The starting design was an 85-residue minibinder that laid its first helix across strands and loops of bacterial UDP-3-O-(3-hydroxymyristoyl)glucosamine N-acyltransferase, an enzyme of lipid A synthesis. All structures and changes in binding described here were computed, not measured.

Target sequence: MAGLIIFGAGPFAQLVCRYATNDLGIQVHAFTVDESYLPEGISELDGIPLLGWQTVRNRFTPTDVMLFVAVGYRSMPGRASVYRAIKQCGYPLANLMHPAAWIATDAVIGDNVIVMPGAVIETGVKLGSNNVVWSNATLCHDSNIGDHNFIAANATLGGNVTIGARNFIGFSAVVMQGRRIGDDTLIGAQSMVNRDTEDLCVYVGVPARRLRTLDPATAVTVSDPV

Starting binder: MEINIELLIKMALAIAAFAIRNLLQRFRSQGNADLKAEVTKDGDNVKIKIKITSKNPKVARSQARQIKKAIQKIAKESKKAKKKR

Modelled complex:
């Protein structure tokens, strides 16, 4: 069976590896990062080799493996940037769909998407590339989600919702039916969005209201893990 | 009822294997039929074998039709992606 190479070495990349190997039965050949990011004294993560990106390109051709770009949510523009750079290198990018997810057969999904256990993607949904749909998140019918979003655990997008790009939708947040989330926007955990949002903003609360605007240069950044 | 689908598609083995895995996961999650697949290299092509088993013949035939159509769409989209590289 064809194997996977994971671009990334952080906690998200390691979690992706565990799901791929344990739950999907996919062989993971290596983790990889740019050579300048290789940590000293570390050649493996969870028993899987950690290789520089150039070494991977020398050992594996685009017909031999698929890649998954596993950049977490620390910087949403960073997620997009790394995805684009790696996509241009010619390797096919995998979708990783957990066996415990429910995904409508007519849903349209891009590449480099991971769908976690318990997630639901309903009929008529269009989901772009480089999206994370975390555990128990629900994307209700006919919603249209762009690229590079991180949809955290148990979030619910109502029917006919539109989500732009590079958004972080917080844990257990609700986006009401028919609402539109722009680009580069953070929806706080447990918030209920009952109005369309602006771009480059943080929305929190029940009902959610704009808490602040974001600097366009950095856009959505989420704190280091606590 | 058991229905066997066999298709020969021009596609890289890695792409086909992942695509078929993901496709069948969606159909399996609906609980209507038992689905098993093999994806093997056959020269410049891949051979895709799918076994569909259901107690209900209408379900088996419907799933076979939908799965065959979906694989053909995947093959068509793969050709478009190659041309854009």
């Amino acid at each position: 069976m064809a194997g996977l190479i994971i671009f990334g070495a952080g906690p998200f990349a390691q979690l992706v590896c565990r799901y791929a190997t344990n739950d999907l039965g996919i062989q993971v050949h290596a983790f990889t990062v740019d050579e300048s990011y290789l940590p000293e004294g570390i050649s493996e993560l969870d028993g899987i080799p950690l290789l520089g990106w150039q070494t991977v390109r020398n050992r594996f051709t685009p017909t031999d493996v698929m890649l998954f770009v596993a950049v977490g949510y620390r910087s949403m523009p960073g997620r997009a940037s790394v995805y684009r750079a790696i996509k241009q290198c010619g390797y096919p990018l995998a979708n990783l769909m957990h066996p415990a997810a429910w995904i409508a057969t007519d849903a349209v999904i891009g590449d480099n998407v991971i769908v976690m256990p318990g997630a639901v993607i309903e009929t008529g949904v269009k989901l772009g590339s480089n999206n994370v749909v975390w555990s128990n998140a629900t994307l209700c019918h006919d919603s249209n989600i762009g690229d590079h979003n991180f949809i955290a655990a148990n979030a619910t997008l109502g029917g006919n919702v539109t989500i732009g790009a590079r958004n972080f939708i917080g844990f257990s947040a609700v986006v009401m039916q028919g609402r539109r989330i722009g680009d580069d926007t953070l929806i706080g955990a447990q918030s209920m969005v009952n109005r369309d949002t602006e771009d480059l903003c943080v929305y929190v609360g029940v009902p959610a209201r704009r808490l602040r605007t974001l600097d366009p240069a950095t856009a959505v950044t989420v704190s280091d893990p606590v | 009822m058991e229905i066997n689908i066999e298709l020969l598609i021009k596609m890289a083995l890695a792409i086909a294997a992942f695509a078929i895995r993901n496709l069948l996961q969606r159909f399996r999650s609906q609980g209507n039929a038992d689905l098993k697949a093999e994806v093997t290299k056959d020269g410049d092509n891949v051979k895709i074998k799918i076994k569909i088993t259901s107690k209900n013949p209408k379900v088996a035939r419907s799933q076979a039709r939908q799965i065959k159509k979906a694989i053909q769409k995947i093959a068509k989209e793969s050709k478009k992606a190659k041309k854009k590289r």

Along that helix, binder residues Ala14, Ile15 and Phe18 met hydrophobic target side chains, while the stretch from Arg21 to Gln30 mixed packing with hydrogen bonds to the target's backbone. Each trial mutated the working design, meaning the best binder so far. Mutated residues are always the binder's, and their contact partners are the target's.

## Trial 1: Phe18Leu and Gln25His

Phe18 lay against Gly3, Leu4, Ile26, Met66 and Ala94, while Gln25 touched Pro99 and hydrogen-bonded to the His98 backbone. With Phe18Leu and Gln25His, predicted affinity decreased sharply, and no reliable bound arrangement emerged. Leucine may have underfilled the hydrophobic patch, though histidine could also have contributed.

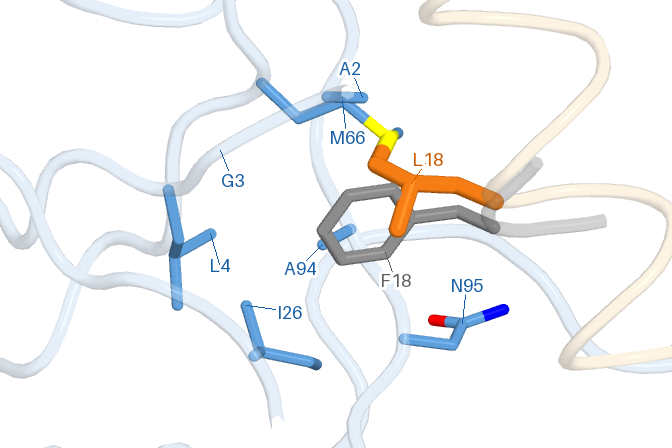
Phe18Leu, with the old side chain gray and the new one orange, near target Leu4, Ile26, Met66 and Ala94 in blue. Only one of the repeated predictions is pictured each time, with dashes for its possible hydrogen bonds; the text goes by what most predictions agree on, which may be fewer bonds.

## Trial 2: Phe18Asn and Gln25Arg

Phe18Asn and Gln25Arg replaced the same ring beside Met66 and the same amide beside Pro99. The predicted effect was strongly negative, and the binder's placement was uncertain. Burying polar asparagine among hydrophobic groups was one plausible cost.

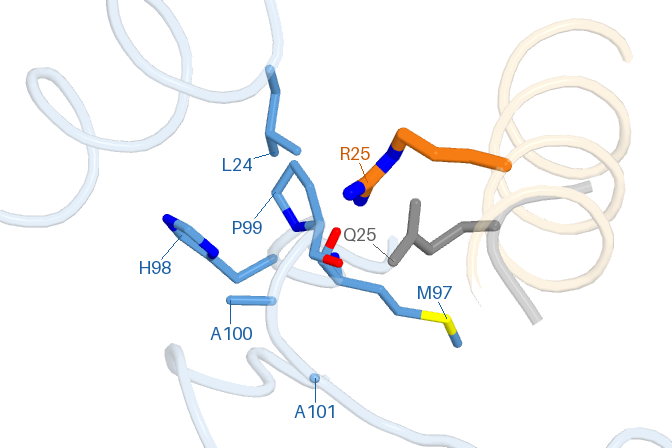
Gln25Arg, overlaid on the earlier pose, near target His98, Pro99 and Ala101.

## Trial 3: Gln30Pro and Arg85Leu

Gln30Pro altered a helix residue resting on Trp102, and Arg85Leu replaced the terminal residue, which hydrogen-bonded to the Gly90 backbone. Computed binding went down steeply, leaving no trustworthy model of the complex. Proline may have distorted the helix, but the mutations were not separated.

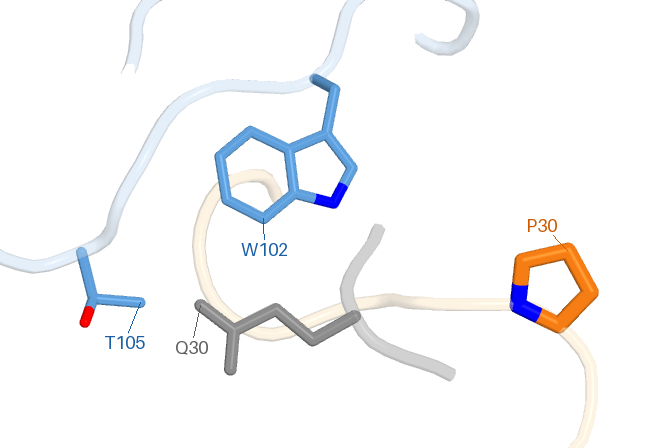
Gln30Pro, overlaid on the earlier pose, beside target Trp102 and Thr105.

## Trial 4: Arg21Glu and Arg26Gln

Arg21 touched Ile26 and hydrogen-bonded to the Leu24 backbone; Arg26 lay along Ile103 and Thr105 and bonded to the Ala107 backbone. Arg21Glu with Arg26Gln was predicted to impair binding severely. Glu21 touched only Met1, whereas Gln26 kept Ile103 and bonded to the Ala104 and Ala107 backbones. Losing Arg21's contacts may have mattered, since glutamate cannot donate a hydrogen bond to a carbonyl.

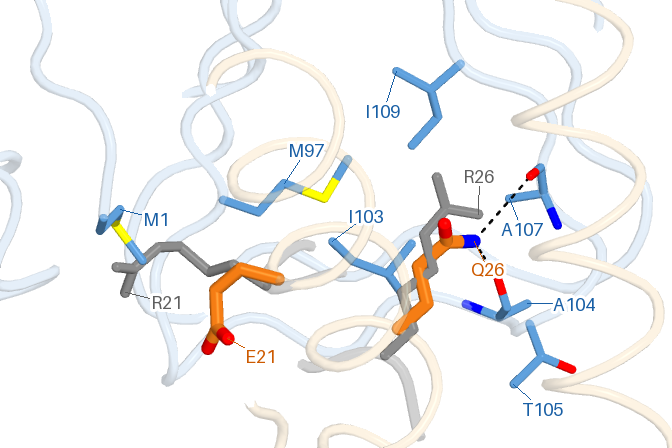
Arg26Gln and Arg21Glu with target Met1, Ile103, Ala104 and Ala107.

## Trial 5: Arg26Asp and Ser29Val

Arg26Asp replaced the arginine spanning Ile103, Thr105 and Ala107. Ser29Val changed a serine that touched Trp102 and hydrogen-bonded to it through its own backbone. The pair was expected to hurt binding badly, and the binder could not be placed reliably. Aspartate lacks arginine's reach and both new residues favor helices only weakly, either of which might explain this.

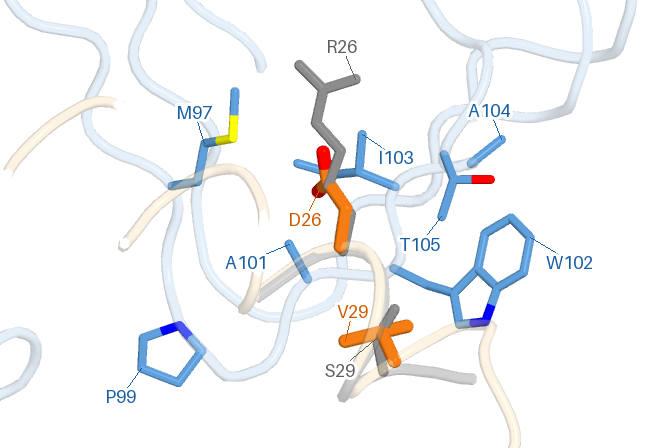
Ser29Val and Arg26Asp, overlaid on the earlier pose, near target Trp102, Ile103 and Thr105.

## Trial 6: Gln66Arg

Gln66Arg changed a second-helix residue with no stable target contact. Predicted affinity was essentially unchanged. Arg66 hydrogen-bonded to Thr105, and binder Ile15 gained contact with Met66, but the new bond perhaps only replaced one to water. The starting sequence remained the working design.

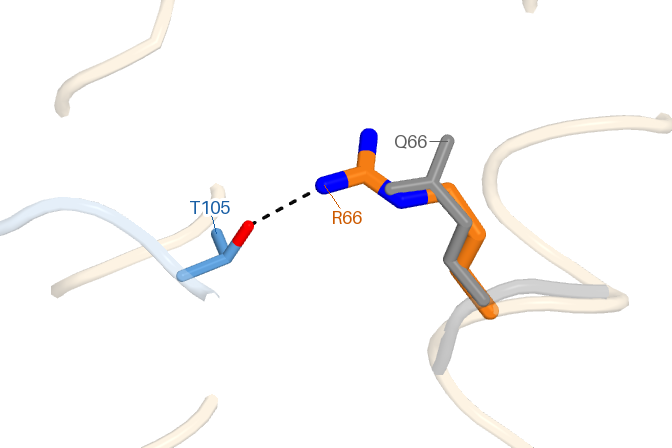
Gln66Arg beside target Thr105.

## Trial 7: Ala12Pro and Ala81Phe

Ala12Pro and Ala81Phe replaced loop alanines, neither of which consistently touched the target. Computed binding went up, and both entered the working design. Pro12 met Thr63, Phe81 rested on Pro92, and binder Gln30 gained a hydrogen bond to the Ile103 backbone. Added nonpolar packing or a stiffer loop could have been responsible.

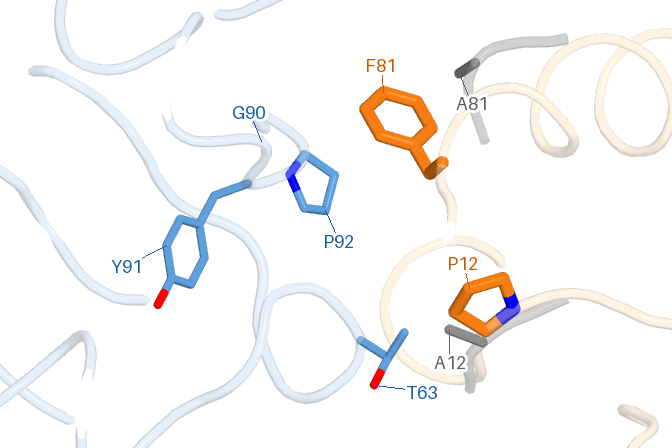
Ala81Phe and Ala12Pro near target Thr63, Tyr91 and Pro92, with the old binder overlaid on the new pose.

## Trial 8: Phe18Gln and Arg21Trp

Phe18Gln and Arg21Trp changed the residues that shared target Ile26, with the arginine also bonding to Leu24. Predicted affinity decreased greatly, and no dependable pose was found. A polar group in the hydrophobic patch and a rigid ring in place of flexible arginine were both possible causes.

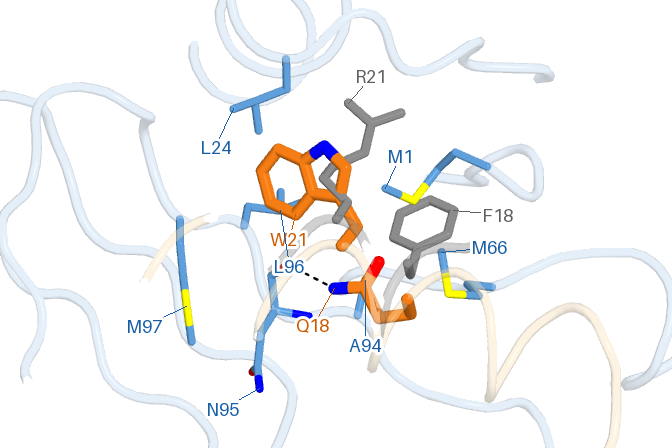
Phe18Gln and Arg21Trp with target Leu24, Met66 and Ala94.

## Trial 9: Pro12Asn and Asn22Met

Pro12 touched Thr63, while Asn22 touched Met97 and hydrogen-bonded to the Asn95 backbone. Pro12Asn with Asn22Met had a large negative predicted effect and left the bound geometry unresolved. Methionine's side chain cannot reproduce that hydrogen bond, which may account for part of the loss.

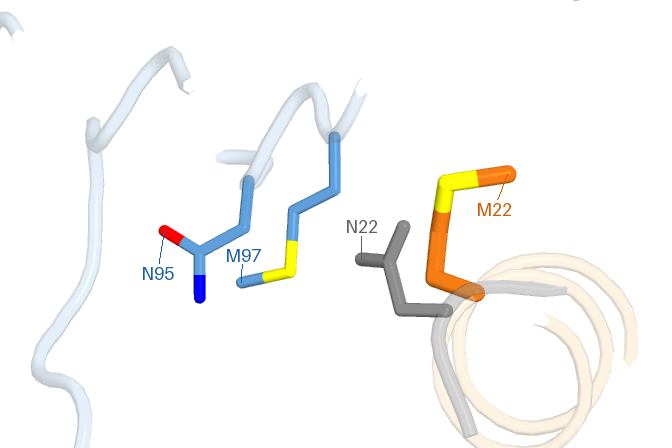
Asn22Met beside target Asn95 and Met97.

## Trial 10: Arg21Trp and Ser29Lys

Arg21Trp replaced the partner of Leu24 and Ile26, and Ser29Lys lengthened the residue against Trp102. Computed binding went far down, with no convincing complex. Arg21Trp was shared with trial 8, which cast suspicion on it without isolating it.

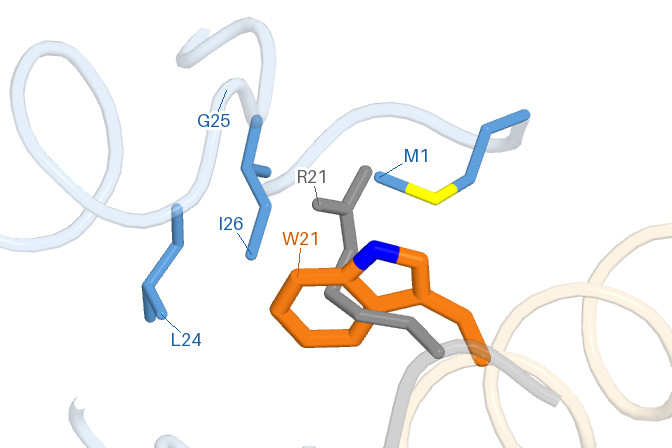
Arg21Trp near target Leu24, Gly25 and Ile26.

## Trial 11: Phe18Val

Phe18Val shrank the side chain seated among Leu4, Ile26, Met66 and Ala94. This mutation alone was predicted to impair binding severely, and the binder's position became uncertain. Because valine is also nonpolar, the patch probably needed the ring's size and shape as well as its hydrophobicity.

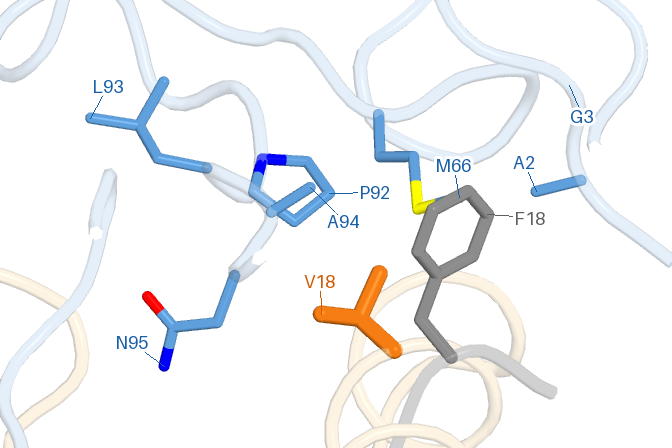
Phe18Val near target Gly3, Met66 and Ala94.

## Trial 12: Phe27Leu and Ser29Arg

Phe27Leu and Ser29Arg altered helix residues lying against Thr105 and Trp102, respectively. The predicted effect was strongly negative. Leu27 still reached Thr105, but Arg29 left Trp102 and bonded to the Ala101 backbone, while binder Gln25 lost its own bond there. Arginine may have competed with its neighbor for that site.

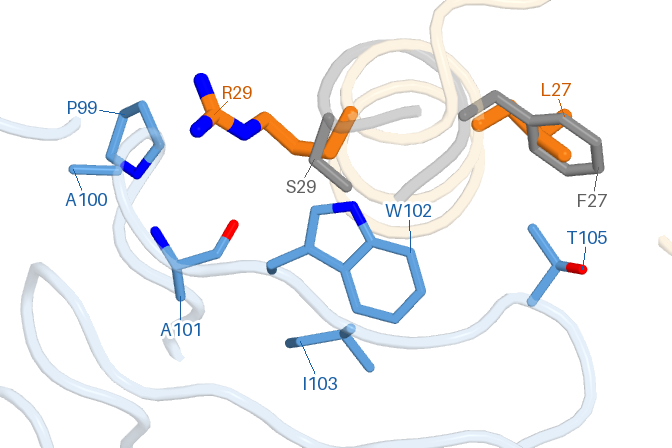
Ser29Arg and Phe27Leu with target Ala101, Trp102 and Thr105.

## Trial 13: Ala14Val

Ala14Val enlarged a first-helix residue that touched Val65. Predicted affinity increased, and the mutation was carried forward. Val14 reached Ala2 and Asp64 as well as Val65, suggesting that it filled spare room. Farther along, binder Arg26 gained packing with Met97 and hydrogen bonds to the Ala104 and Thr105 backbones, perhaps because the helix settled more closely.

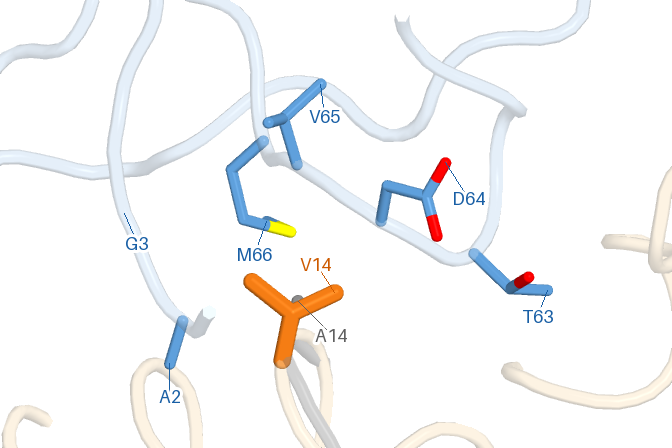
Ala14Val among target Ala2, Asp64 and Val65.

## Trial 14: Ser29Asp and Gln66Asn

Ser29Asp put a charge where serine met Trp102, and Gln66Asn shortened a residue that grazed Thr105. Together they were expected to hurt binding. Asp29 only brushed Pro99, Ala101 and Trp102, and Asn66 made no lasting contact. Binder Arg21, Gln25 and Arg26 also lost contacts, so a poorly accommodated carboxylate may have loosened the helix's fit.

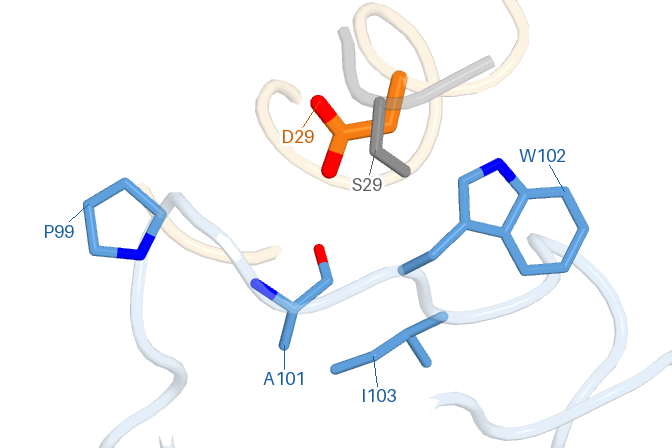
Ser29Asp near target Pro99, Ala101 and Trp102.

## Trial 15: Phe18Arg and Arg21Tyr

Phe18Arg replaced the ring in the Met66 patch, and Arg21Tyr replaced the arginine bonded to Leu24. Computed binding went down drastically, and no credible pose remained. Placing a charge in that nonpolar site was probably costly, whatever tyrosine contributed.

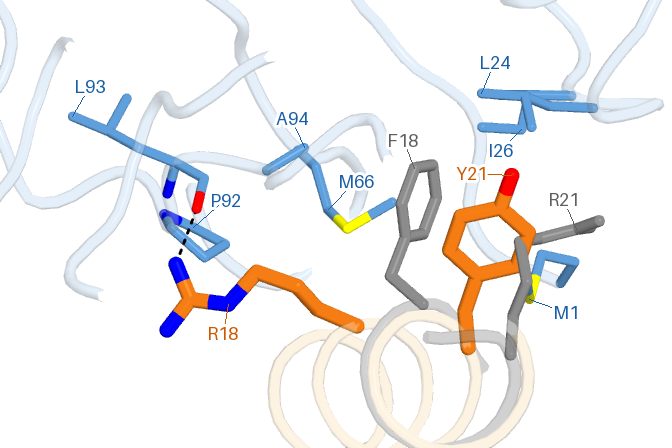
Phe18Arg and Arg21Tyr with target Leu24, Ile26, Met66 and Ala94.

## Trial 16: Pro12Ala and Phe27His

Pro12Ala restored the original residue where proline touched Thr63, and Phe27His swapped the ring against Thr105. The predicted effect was roughly neutral, and neither was kept. Both contacts survived, although binder Lys83 lost one with Thr63. This hinted that proline was dispensable and that Phe81 had mattered more in trial 7.

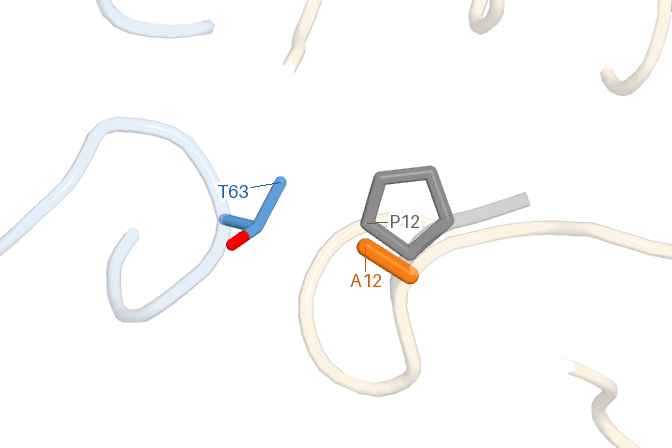
Pro12Ala beside target Thr63.

## Trial 17: Phe27Tyr and Ala70Gln

Phe27Tyr added a hydroxyl to the ring on Thr105, and Ala70Gln extended a second-helix residue that had no persistent contact. The pair was predicted to improve binding and joined the working design. Tyr27 stayed on Thr105 and Gln70 hydrogen-bonded to that residue's backbone, while binder Lys83 left Thr63. The new bond was a plausible cause, though tyrosine's share was unknown.

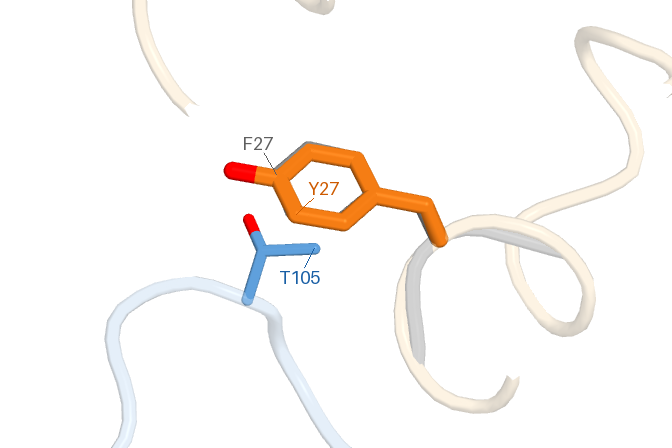
Phe27Tyr against target Thr105.

## Trial 18: Ser29Asn

Ser29Asn placed an amide where serine nestled against Trp102. Computed binding held about level, so serine stayed. Asn29 kept the main-chain hydrogen bond to Trp102 and added one to the Ala101 backbone, but binder Arg26 and Gln30 lost contacts. The gains and losses may have cancelled.

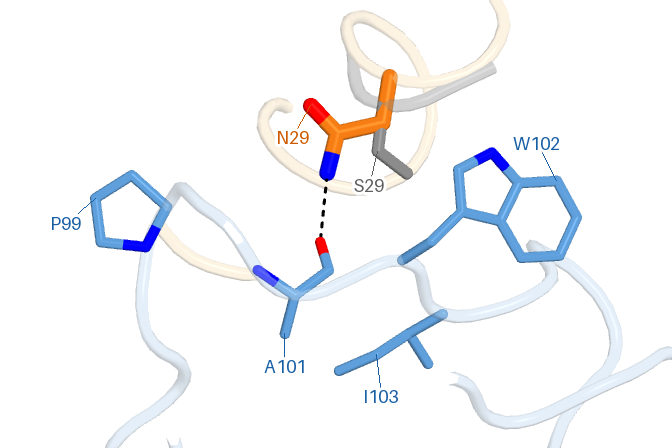
Ser29Asn near target Ala101, Trp102 and Ile103.

## The final design and what the target favors

The best design came from trial 17 and carried Ala12Pro, Ala14Val, Phe27Tyr, Ala70Gln and Ala81Phe. Its predicted binding was far above that of the start, and its interface was modelled with confidence.

Final binder: MEINIELLIKMPLVIAAFAIRNLLQRYRSQGNADLKAEVTKDGDNVKIKIKITSKNPKVARSQARQIKKQIQKIAKESKKFKKKR

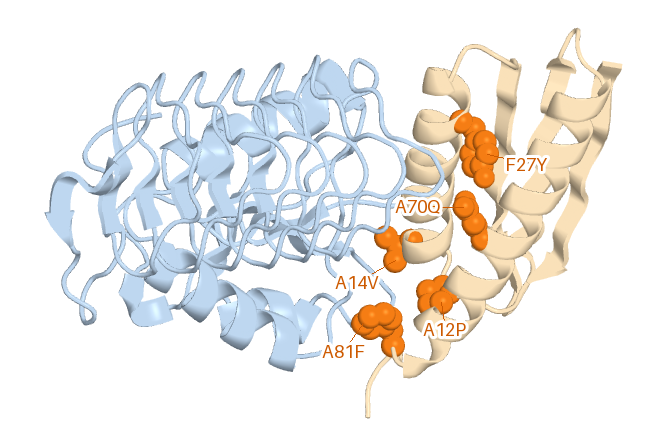
The final complex, with the target pale blue, the binder pale orange and side chains that differ from the start as orange spheres.

The predictions favored a helix anchored by a large aromatic side chain, Phe18, on the target patch formed by Leu4, Ile26, Met66 and Ala94. They also favored valine at binder position 14 against target Val65, and probably a ring at position 81 over target Pro92.

Beyond that anchor, the favored side chains could hydrogen-bond to the target's backbone: binder Arg21, Asn22, Gln25, Arg26, Gln30 and Gln70. These were changed only in pairs, so their individual importance remained an inference. Position 29 suited a small, neutral polar residue, serine or asparagine, beside target Trp102. Position 27 accepted several aromatic rings, and position 12 took proline or alanine.

The predictions argued against smaller, polar or charged replacements for Phe18 and, less directly, against replacing Arg21 or Arg26, putting a charge at position 29 or placing proline at position 30. An added hydrogen bond, as with Gln66Arg or Ser29Asn, was not in itself enough to raise predicted affinity.